The surface this binder covers is a short stretch of strands and loops, with a helix along one edge, on a Secretin/TonB short N-terminal domain-containing protein from an Acidobacteriota bacterium. Every structure and binding outcome here comes from a model, and none has been measured.

The target, possibly one domain of the full protein: MKRIAAVLMMAIALPASAVKEKKINPQPKEEAHPLMVTLDVKDAEVRDILKSMQRQCGIKNLAIDPDVQGKGTFFLKDIPCPTAFDLVLRTLRLRSVVYSNSLTAVEQRH

The starting 76-residue minibinder: QELFDDPNNPSRRRAMDREYLEAAYNALREDFRAERGAGAGSGGEDADFVAYLRRQYPRPTRLMDYLIRLAEARAQ

Co-folded model of the target and the binder:
Amino acid sequence: MKRIAAVLMMAIALPASAVKEKKINPQPKEEAHPLMVTLDVKDAEVRDILKSMQRQCGIKNLAIDPDVQGKGTFFLKDIPCPTAFDLVLRTLRLRSVVYSNSLTAVEQRH
Amino acid sequence: QELFDDPNNPSRRRAMDREYLEAAYNALREDFRAERGAGAGSGGEDADFVAYLRRQYPRPTRLMDYLIRLAEARAQ
């Protein structure tokens, strides 16, 4: 994590991490709800679409190849993360490549 | 930075290259921490990460070589 944004994400990092998490932390219970994607974008940059899905799906690190460029239009509501990624990547002629347990990259499809 | 140079828009390309490399670096660091386990002490972790990468990638691709060099620089 780059210090710049994380430190100044004062609404997210400061109050949440400084708050005693025990009052809202049900950590002992498993969260069975699948993560969902909602996209309502027109002519949005592909990289911004991917970052939005990364955030909504809780993906810590998504390496987007610098050659990935372009724009896309999507109107998706409450689509499960695997399905949303598959749809978006196929539509934009992209692919995901798994390099290691934690390293997945998005690349242009040939 | 020559790995992903784009002579048409060098400044914008460099920003995307850095973002890509940082994401890849953080992902590999996550792999390292998962293999080593939590609570292994913070001292010397950067050097241990470099050793981990060189062990995992003895014949690195261009990308992995760059990430190893980045890890070495951060361990200094």

The binder's first helix lies across this surface. Its Glu19 pairs with the target's Arg47 and Lys51, its Tyr20 rests on the target's Ala63 through Pro66, and its Ala24, Ala27 and Leu28 meet the target's Leu103. This design is our first running best, and each mutant is made from, and compared with, the running best of the moment.

What would you expect F4M, Y20A and A27L together to do to binding, if anything?

Result: Probably weaken it greatly, by the prediction. The model finds no reliable placement for the binder. Alanine removes the ring that covered the target's Ala63 through Pro66, leucine adds bulk against its Asn61, Ser102 and Leu103, and the binder's Phe4 had no lasting contact. The blame cannot be divided among the three.

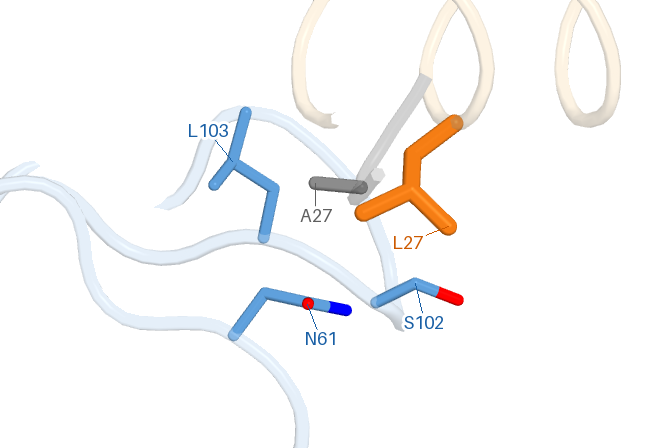
A27L beside the target's Asn61, Ser102 and Leu103, with the old side chain gray, the new one orange and target residues blue. The close-ups each come from a single predicted structure, whose polar contacts are dashed; the text follows the consensus of the predictions, so the two can differ.

Is the combination of Y20R, A23G and A24V bad news for binding?

Result: Yes, predicted binding suffers badly. No dependable pose emerges. All three sit on the contact face of the first helix. Arginine may be unwelcome near the target's Arg47, glycine gives up the methyl group on its Ala63, and valine may crowd its Leu103.

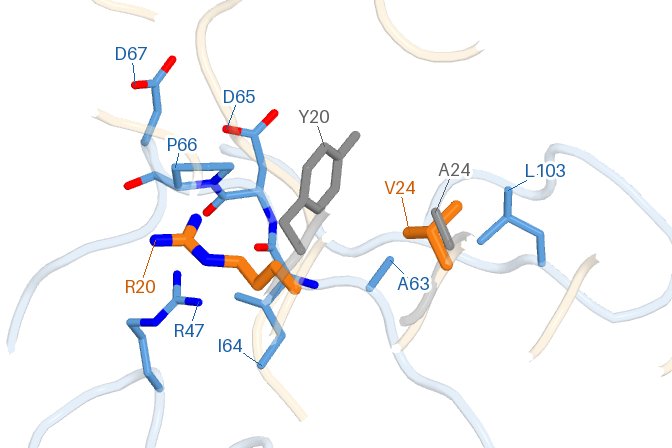
Y20R and A24V laid onto the earlier pose, near the target's Arg47, Ala63 through Asp67, and Leu103.

Is the E19D mutant predicted to be the better binder?

Result: No, it is predicted to be far worse. The binder's Glu19 formed salt bridges with the target's Arg47 and Lys51, and with aspartate the complex becomes uncertain. The charge is unchanged, so the likely trouble is shorter reach, or aspartate's poorer fit in a helix.

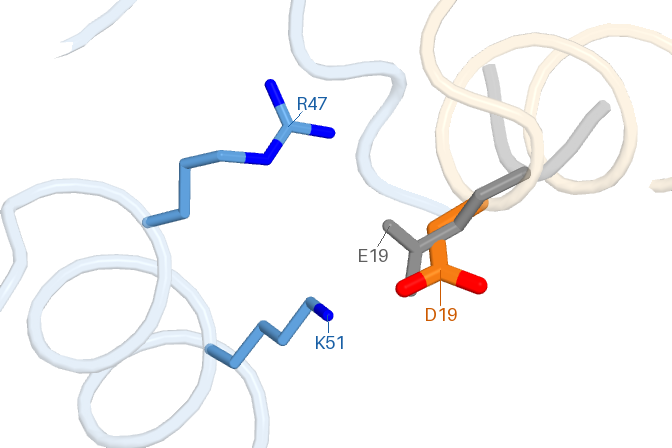
E19D laid onto the earlier pose, with the target's Arg47 and Lys51.

Can we make Y20E without losing binding?

Result: No, predicted binding drops steeply. A flexible, charged side chain replaces the broad ring on the target's Ala63 through Pro66, and the model cannot settle on an arrangement. Presumably glutamate makes nothing here that repays the lost packing.

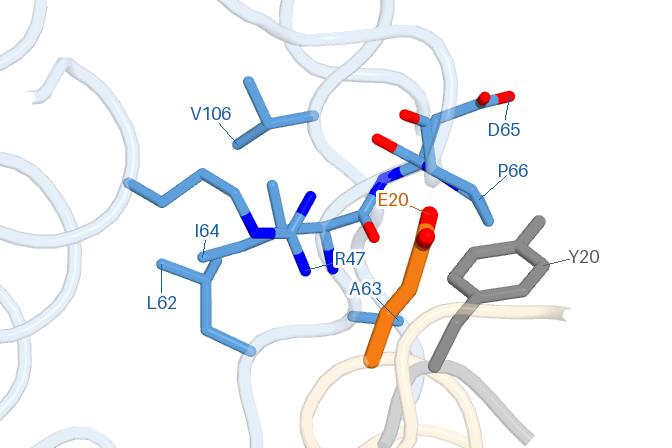
Y20E laid onto the earlier pose, near the target's Arg47 and Leu62 through Pro66.

Does E22K turn this into a better or a worse binder?

Result: A much worse one, the model predicts. The binder's Glu22, in the first helix, has no stable contact with the target, yet the lysine mutant has no trustworthy pose. The contacts do not explain this, though reversing a charge could disturb the helix or its approach to the target.

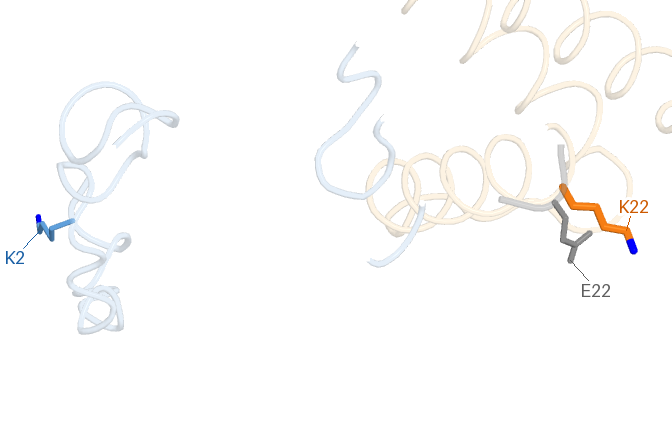
E22K with the target's Lys2.

What would you expect of D17Y?

Result: It probably strengthens binding, according to the model. In the loop before the first helix, the binder's Asp17 only grazed the target's Pro66, whereas tyrosine packs against it. Aromatic rings sit well on proline, which may account for the gain. This mutant becomes the running best.

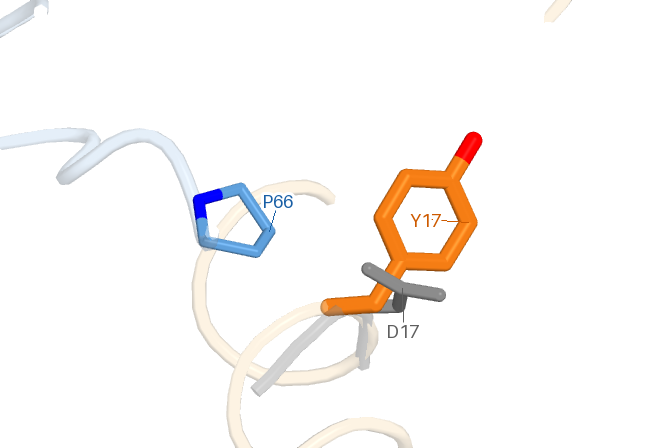
D17Y with the target's Pro66.

Is M64I bad news for binding?

Result: No, good news: predicted binding rises. Both methionine and isoleucine, in the binder's third helix, lie against the target's Tyr99. Now, however, the binder's Tyr57 hydrogen-bonds to that residue's backbone, and its Thr61 both hydrogen-bonds to and packs against Tyr99. The binder's Asp31 loses its packing and backbone bond with the target's Ser102. The stiffer, branched side chain may seat this region better, and M64I is carried forward.

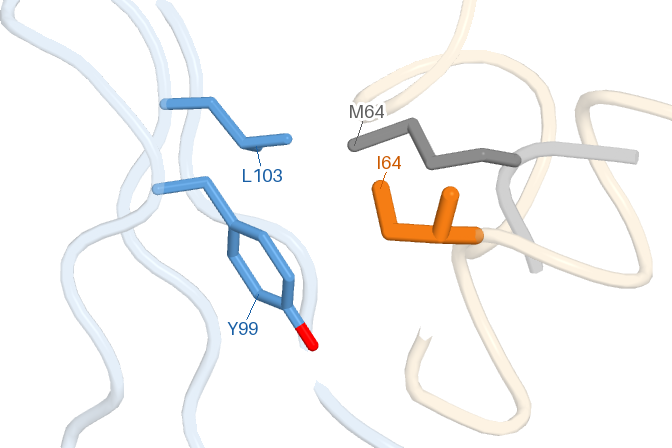
M64I with the target's Tyr99 and Leu103.

Is the M16F mutant predicted to bind better?

Result: No, it is predicted to be comparable. Phenylalanine at this binder loop position rests on the target's Arg47 and Pro66, just as methionine did. Either large nonpolar side chain seems to serve, and the running best stands.

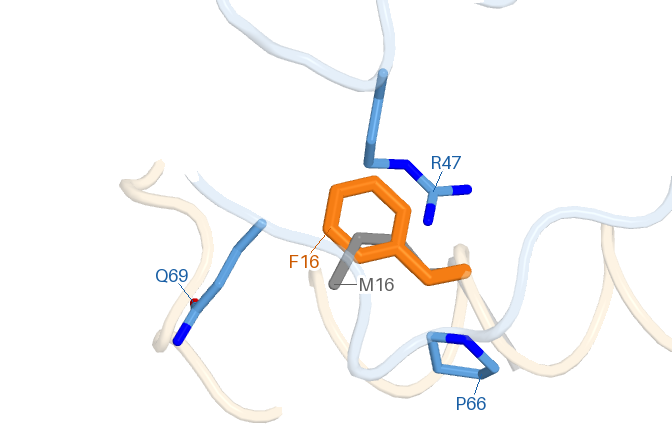
M16F with the target's Arg47, Pro66 and Gln69.

Can we make Y20L without losing binding?

Result: No, a large loss is predicted. Leucine is nonpolar and comfortable in a helix, but the model can no longer place the binder with assurance. Greasiness alone apparently cannot replace the tyrosine's flat cover over the target's Ala63 through Pro66.

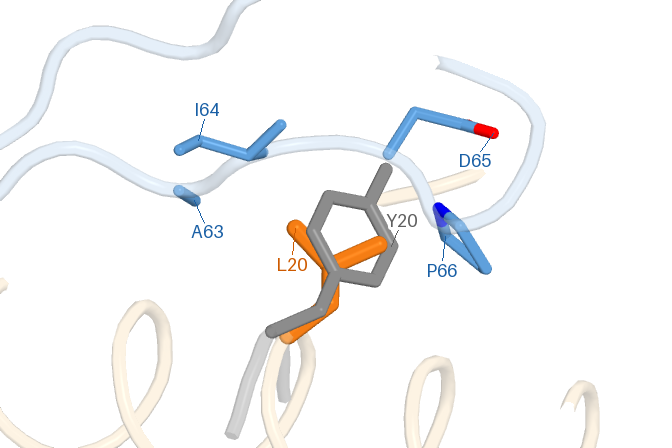
Y20L with the target's Ala63 through Pro66.

Do M16F, A23G and T61S together make a better or a worse binder?

Result: Neither; predicted binding stays comparable. The binder's Phe16 keeps the contacts with the target's Arg47 and Pro66. Gly23 gives up packing on the target's Ala63 and merely brushes its Asn61. Ser61 retains the hydrogen bond to the target's Tyr99 but loses threonine's packing. None of these is kept from this mutant.

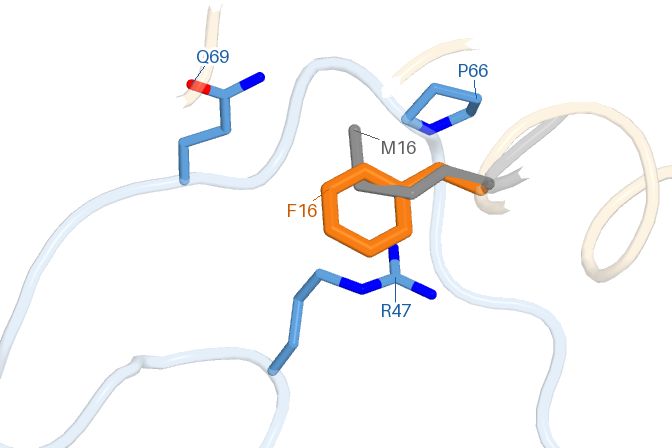
M16F with the target's Arg47, Pro66 and Gln69.

What would you expect M16F, Y20D and A23G to do together?

Result: Probably strengthen binding, by the prediction. The pose shifts. The binder's Asp20 forms salt bridges with the target's Arg47 and Lys51, packs against Ala63 and hydrogen-bonds to the backbone of Ile64. The binder's Phe16 moves onto the target's Ile64, Asp65 and Pro66, much of the old tyrosine's footprint, while Gly23 just skims the target's Asn61.

The neighbours adjust too. The binder's Tyr17 moves from the target's Pro66 to its Arg47, the binder's Arg62 replaces Arg13 as partner of the target's Asp67, and the binder's Leu63 reaches the target's Ala63. The binder's Glu19 lets go of the target's Lys51.

Why might aspartate fare so differently from glutamate at position 20? Its length may suit these polar partners, and here it has a phenylalanine to cover the vacated surface. Y20D is never tried alone, so the credit belongs to the combination, and all three substitutions enter the running best.

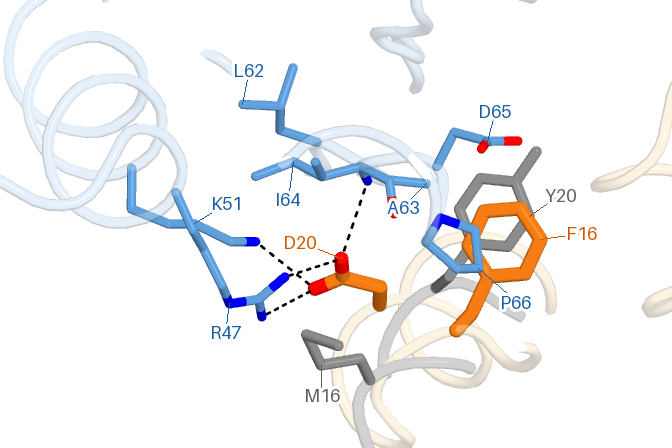
Y20D and M16F with the target's Arg47, Lys51 and Leu62 through Pro66.

Is R13K bad news for binding?

Result: No, the prediction is neutral. Since the pose shifted, this binder loop position has had no persistent contact with the target, and lysine makes none either. The running best keeps its arginine.

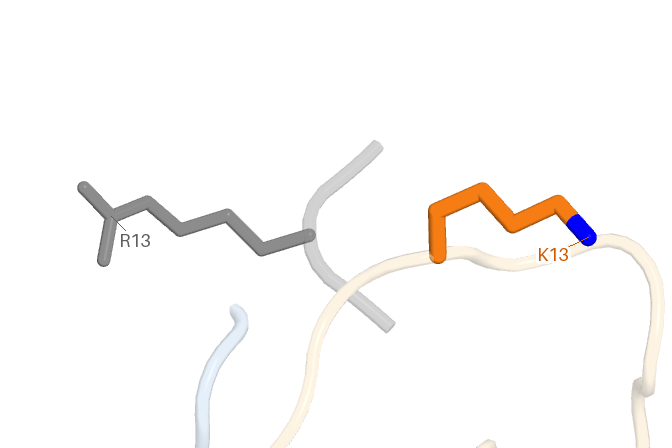
R13K, with the old binder laid onto the new pose and no target residue close enough to draw.

Is the G23R mutant predicted to be the better binder?

Result: No, it is predicted to be far worse. Arginine, like glycine, hardly meets the target's Asn61, but the neighbours suffer. The binder's Glu19 loses its salt bridge to the target's Arg47, and Asp20 loses both its packing on the target's Ala63 and its bond to the Ile64 backbone. A long, positive side chain may keep the helix from sitting close.

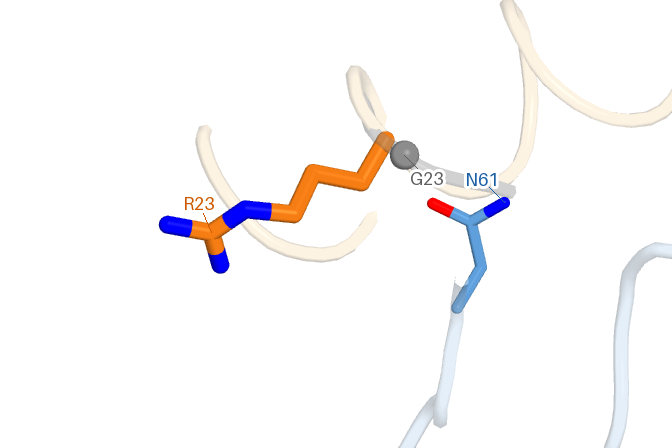
G23R with the target's Asn61.

Can we make R13E without losing binding?

Result: Yes, predicted binding holds steady. Neither arginine nor glutamate engages the target consistently, so even a charge reversal seems to matter little at this loop position. The running best is unchanged.

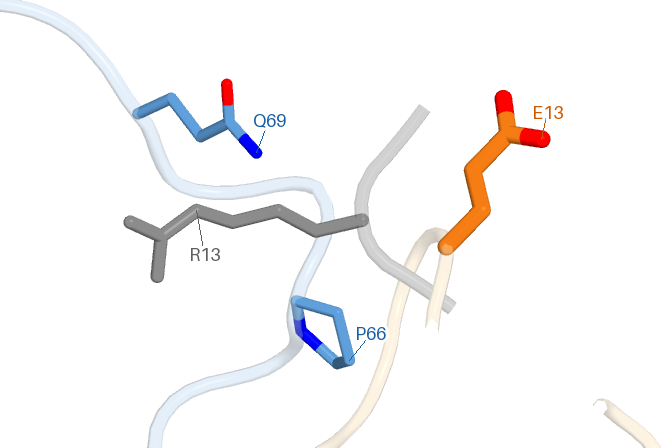
R13E with the target's Pro66 and Gln69.

Do A38L, D46H and T61S make a better or a worse binder?

Result: Neither; the model rates it about the same. Binder positions 38, in a loop, and 46, in the second helix, make no regular target contact before or after. Serine's hydroxyl preserves the hydrogen bond from position 61 to the target's Tyr99. The binder's Arg62 adds packing on the target's Pro66, but the set is not adopted.

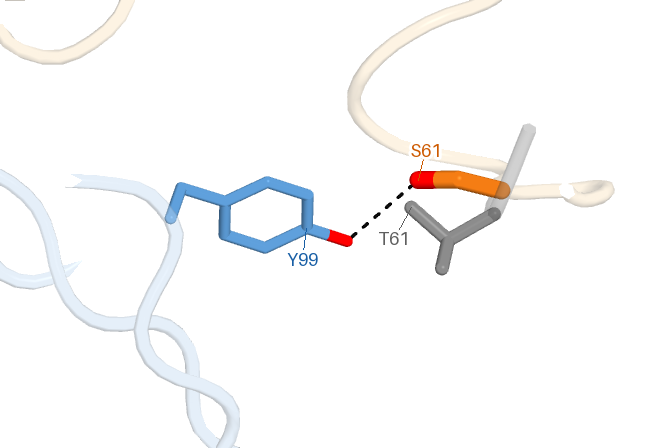
T61S with the target's Tyr99.

What would you expect from D5V, R14P and R69I together?

Result: Probably stronger binding, says the model. The binder's Arg14 scarcely reached the target's Pro66, whereas Pro14 packs against it and may also stiffen the loop. Positions 5, in a loop, and 69, in the third helix, have no sustained target contact in either form. The binder's Arg62 gains packing on Pro66, though it did so in the previous mutant without a predicted benefit. Proline is a plausible cause but is not isolated, and all three pass into the running best.

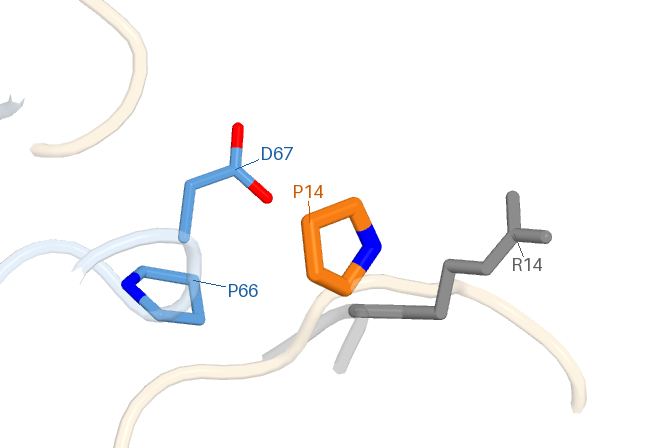
R14P with the target's Pro66 and Asp67.

Is F4Y bad news for binding?

Result: No, it is predicted to be neutral. Neither ring holds a contact with the target from the binder's opening loop, so the added hydroxyl seems to have little to offer. Phenylalanine stays.

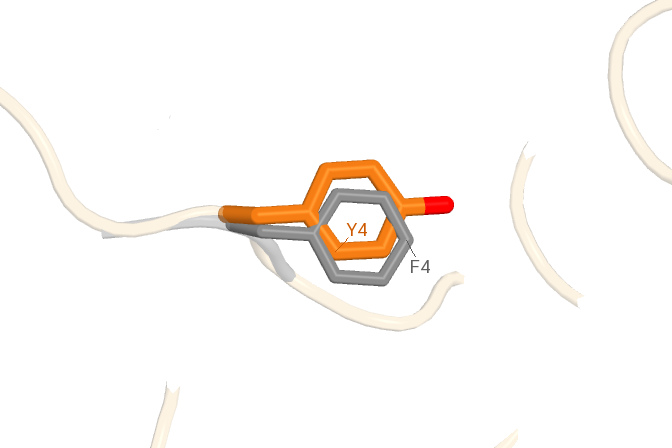
F4Y, with no target residue close enough to draw.

The best design overall carries D5V, R14P, M16F, D17Y, Y20D, A23G, M64I and R69I. It is predicted to bind far better than the start, and the model is confident of its interface.

Its sequence: QELFVDPNNPSRRPAFYREDLEGAYNALREDFRAERGAGAGSGGEDADFVAYLRRQYPRPTRLIDYLIILAEARAQ

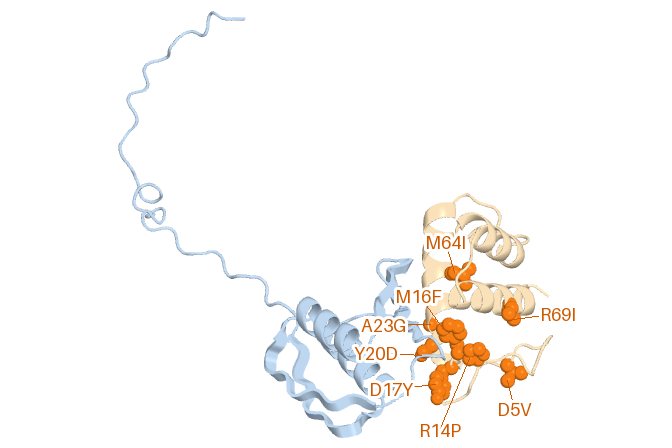
The final complex, with the target pale blue, the binder pale orange and side chains that differ from the start as orange spheres.

So what does this target want from a binder? At the target's Arg47 and Lys51, the predictions favor acidic side chains of the appropriate length: glutamate at binder position 19, and aspartate at 20 when accompanied by Phe16 and Gly23. Over the target's Ile64 through Pro66 they favor a ring, first the binder's Tyr20 and finally Phe16, with Pro14 alongside and Tyr17 against the target's Arg47. The target's Asp65 and Asp67 take a positive partner, the binder's Arg62.

Further along, the favored design offers the target's Tyr99 packing from Tyr57, Leu63 and Ile64, plus a hydroxyl at position 61. The binder's Ala24 and Leu28 cover the target's Leu103, and its Asp31 hydrogen-bonds to the target's Ser100.

The predictions argue against shortening the binder's Glu19, putting lysine at 22 or arginine at 23, and removing Tyr20 with nothing to take over its packing. In the final pose they are indifferent to the substitutions tried at 13, and likewise to F4Y and to the set that includes positions 38 and 46.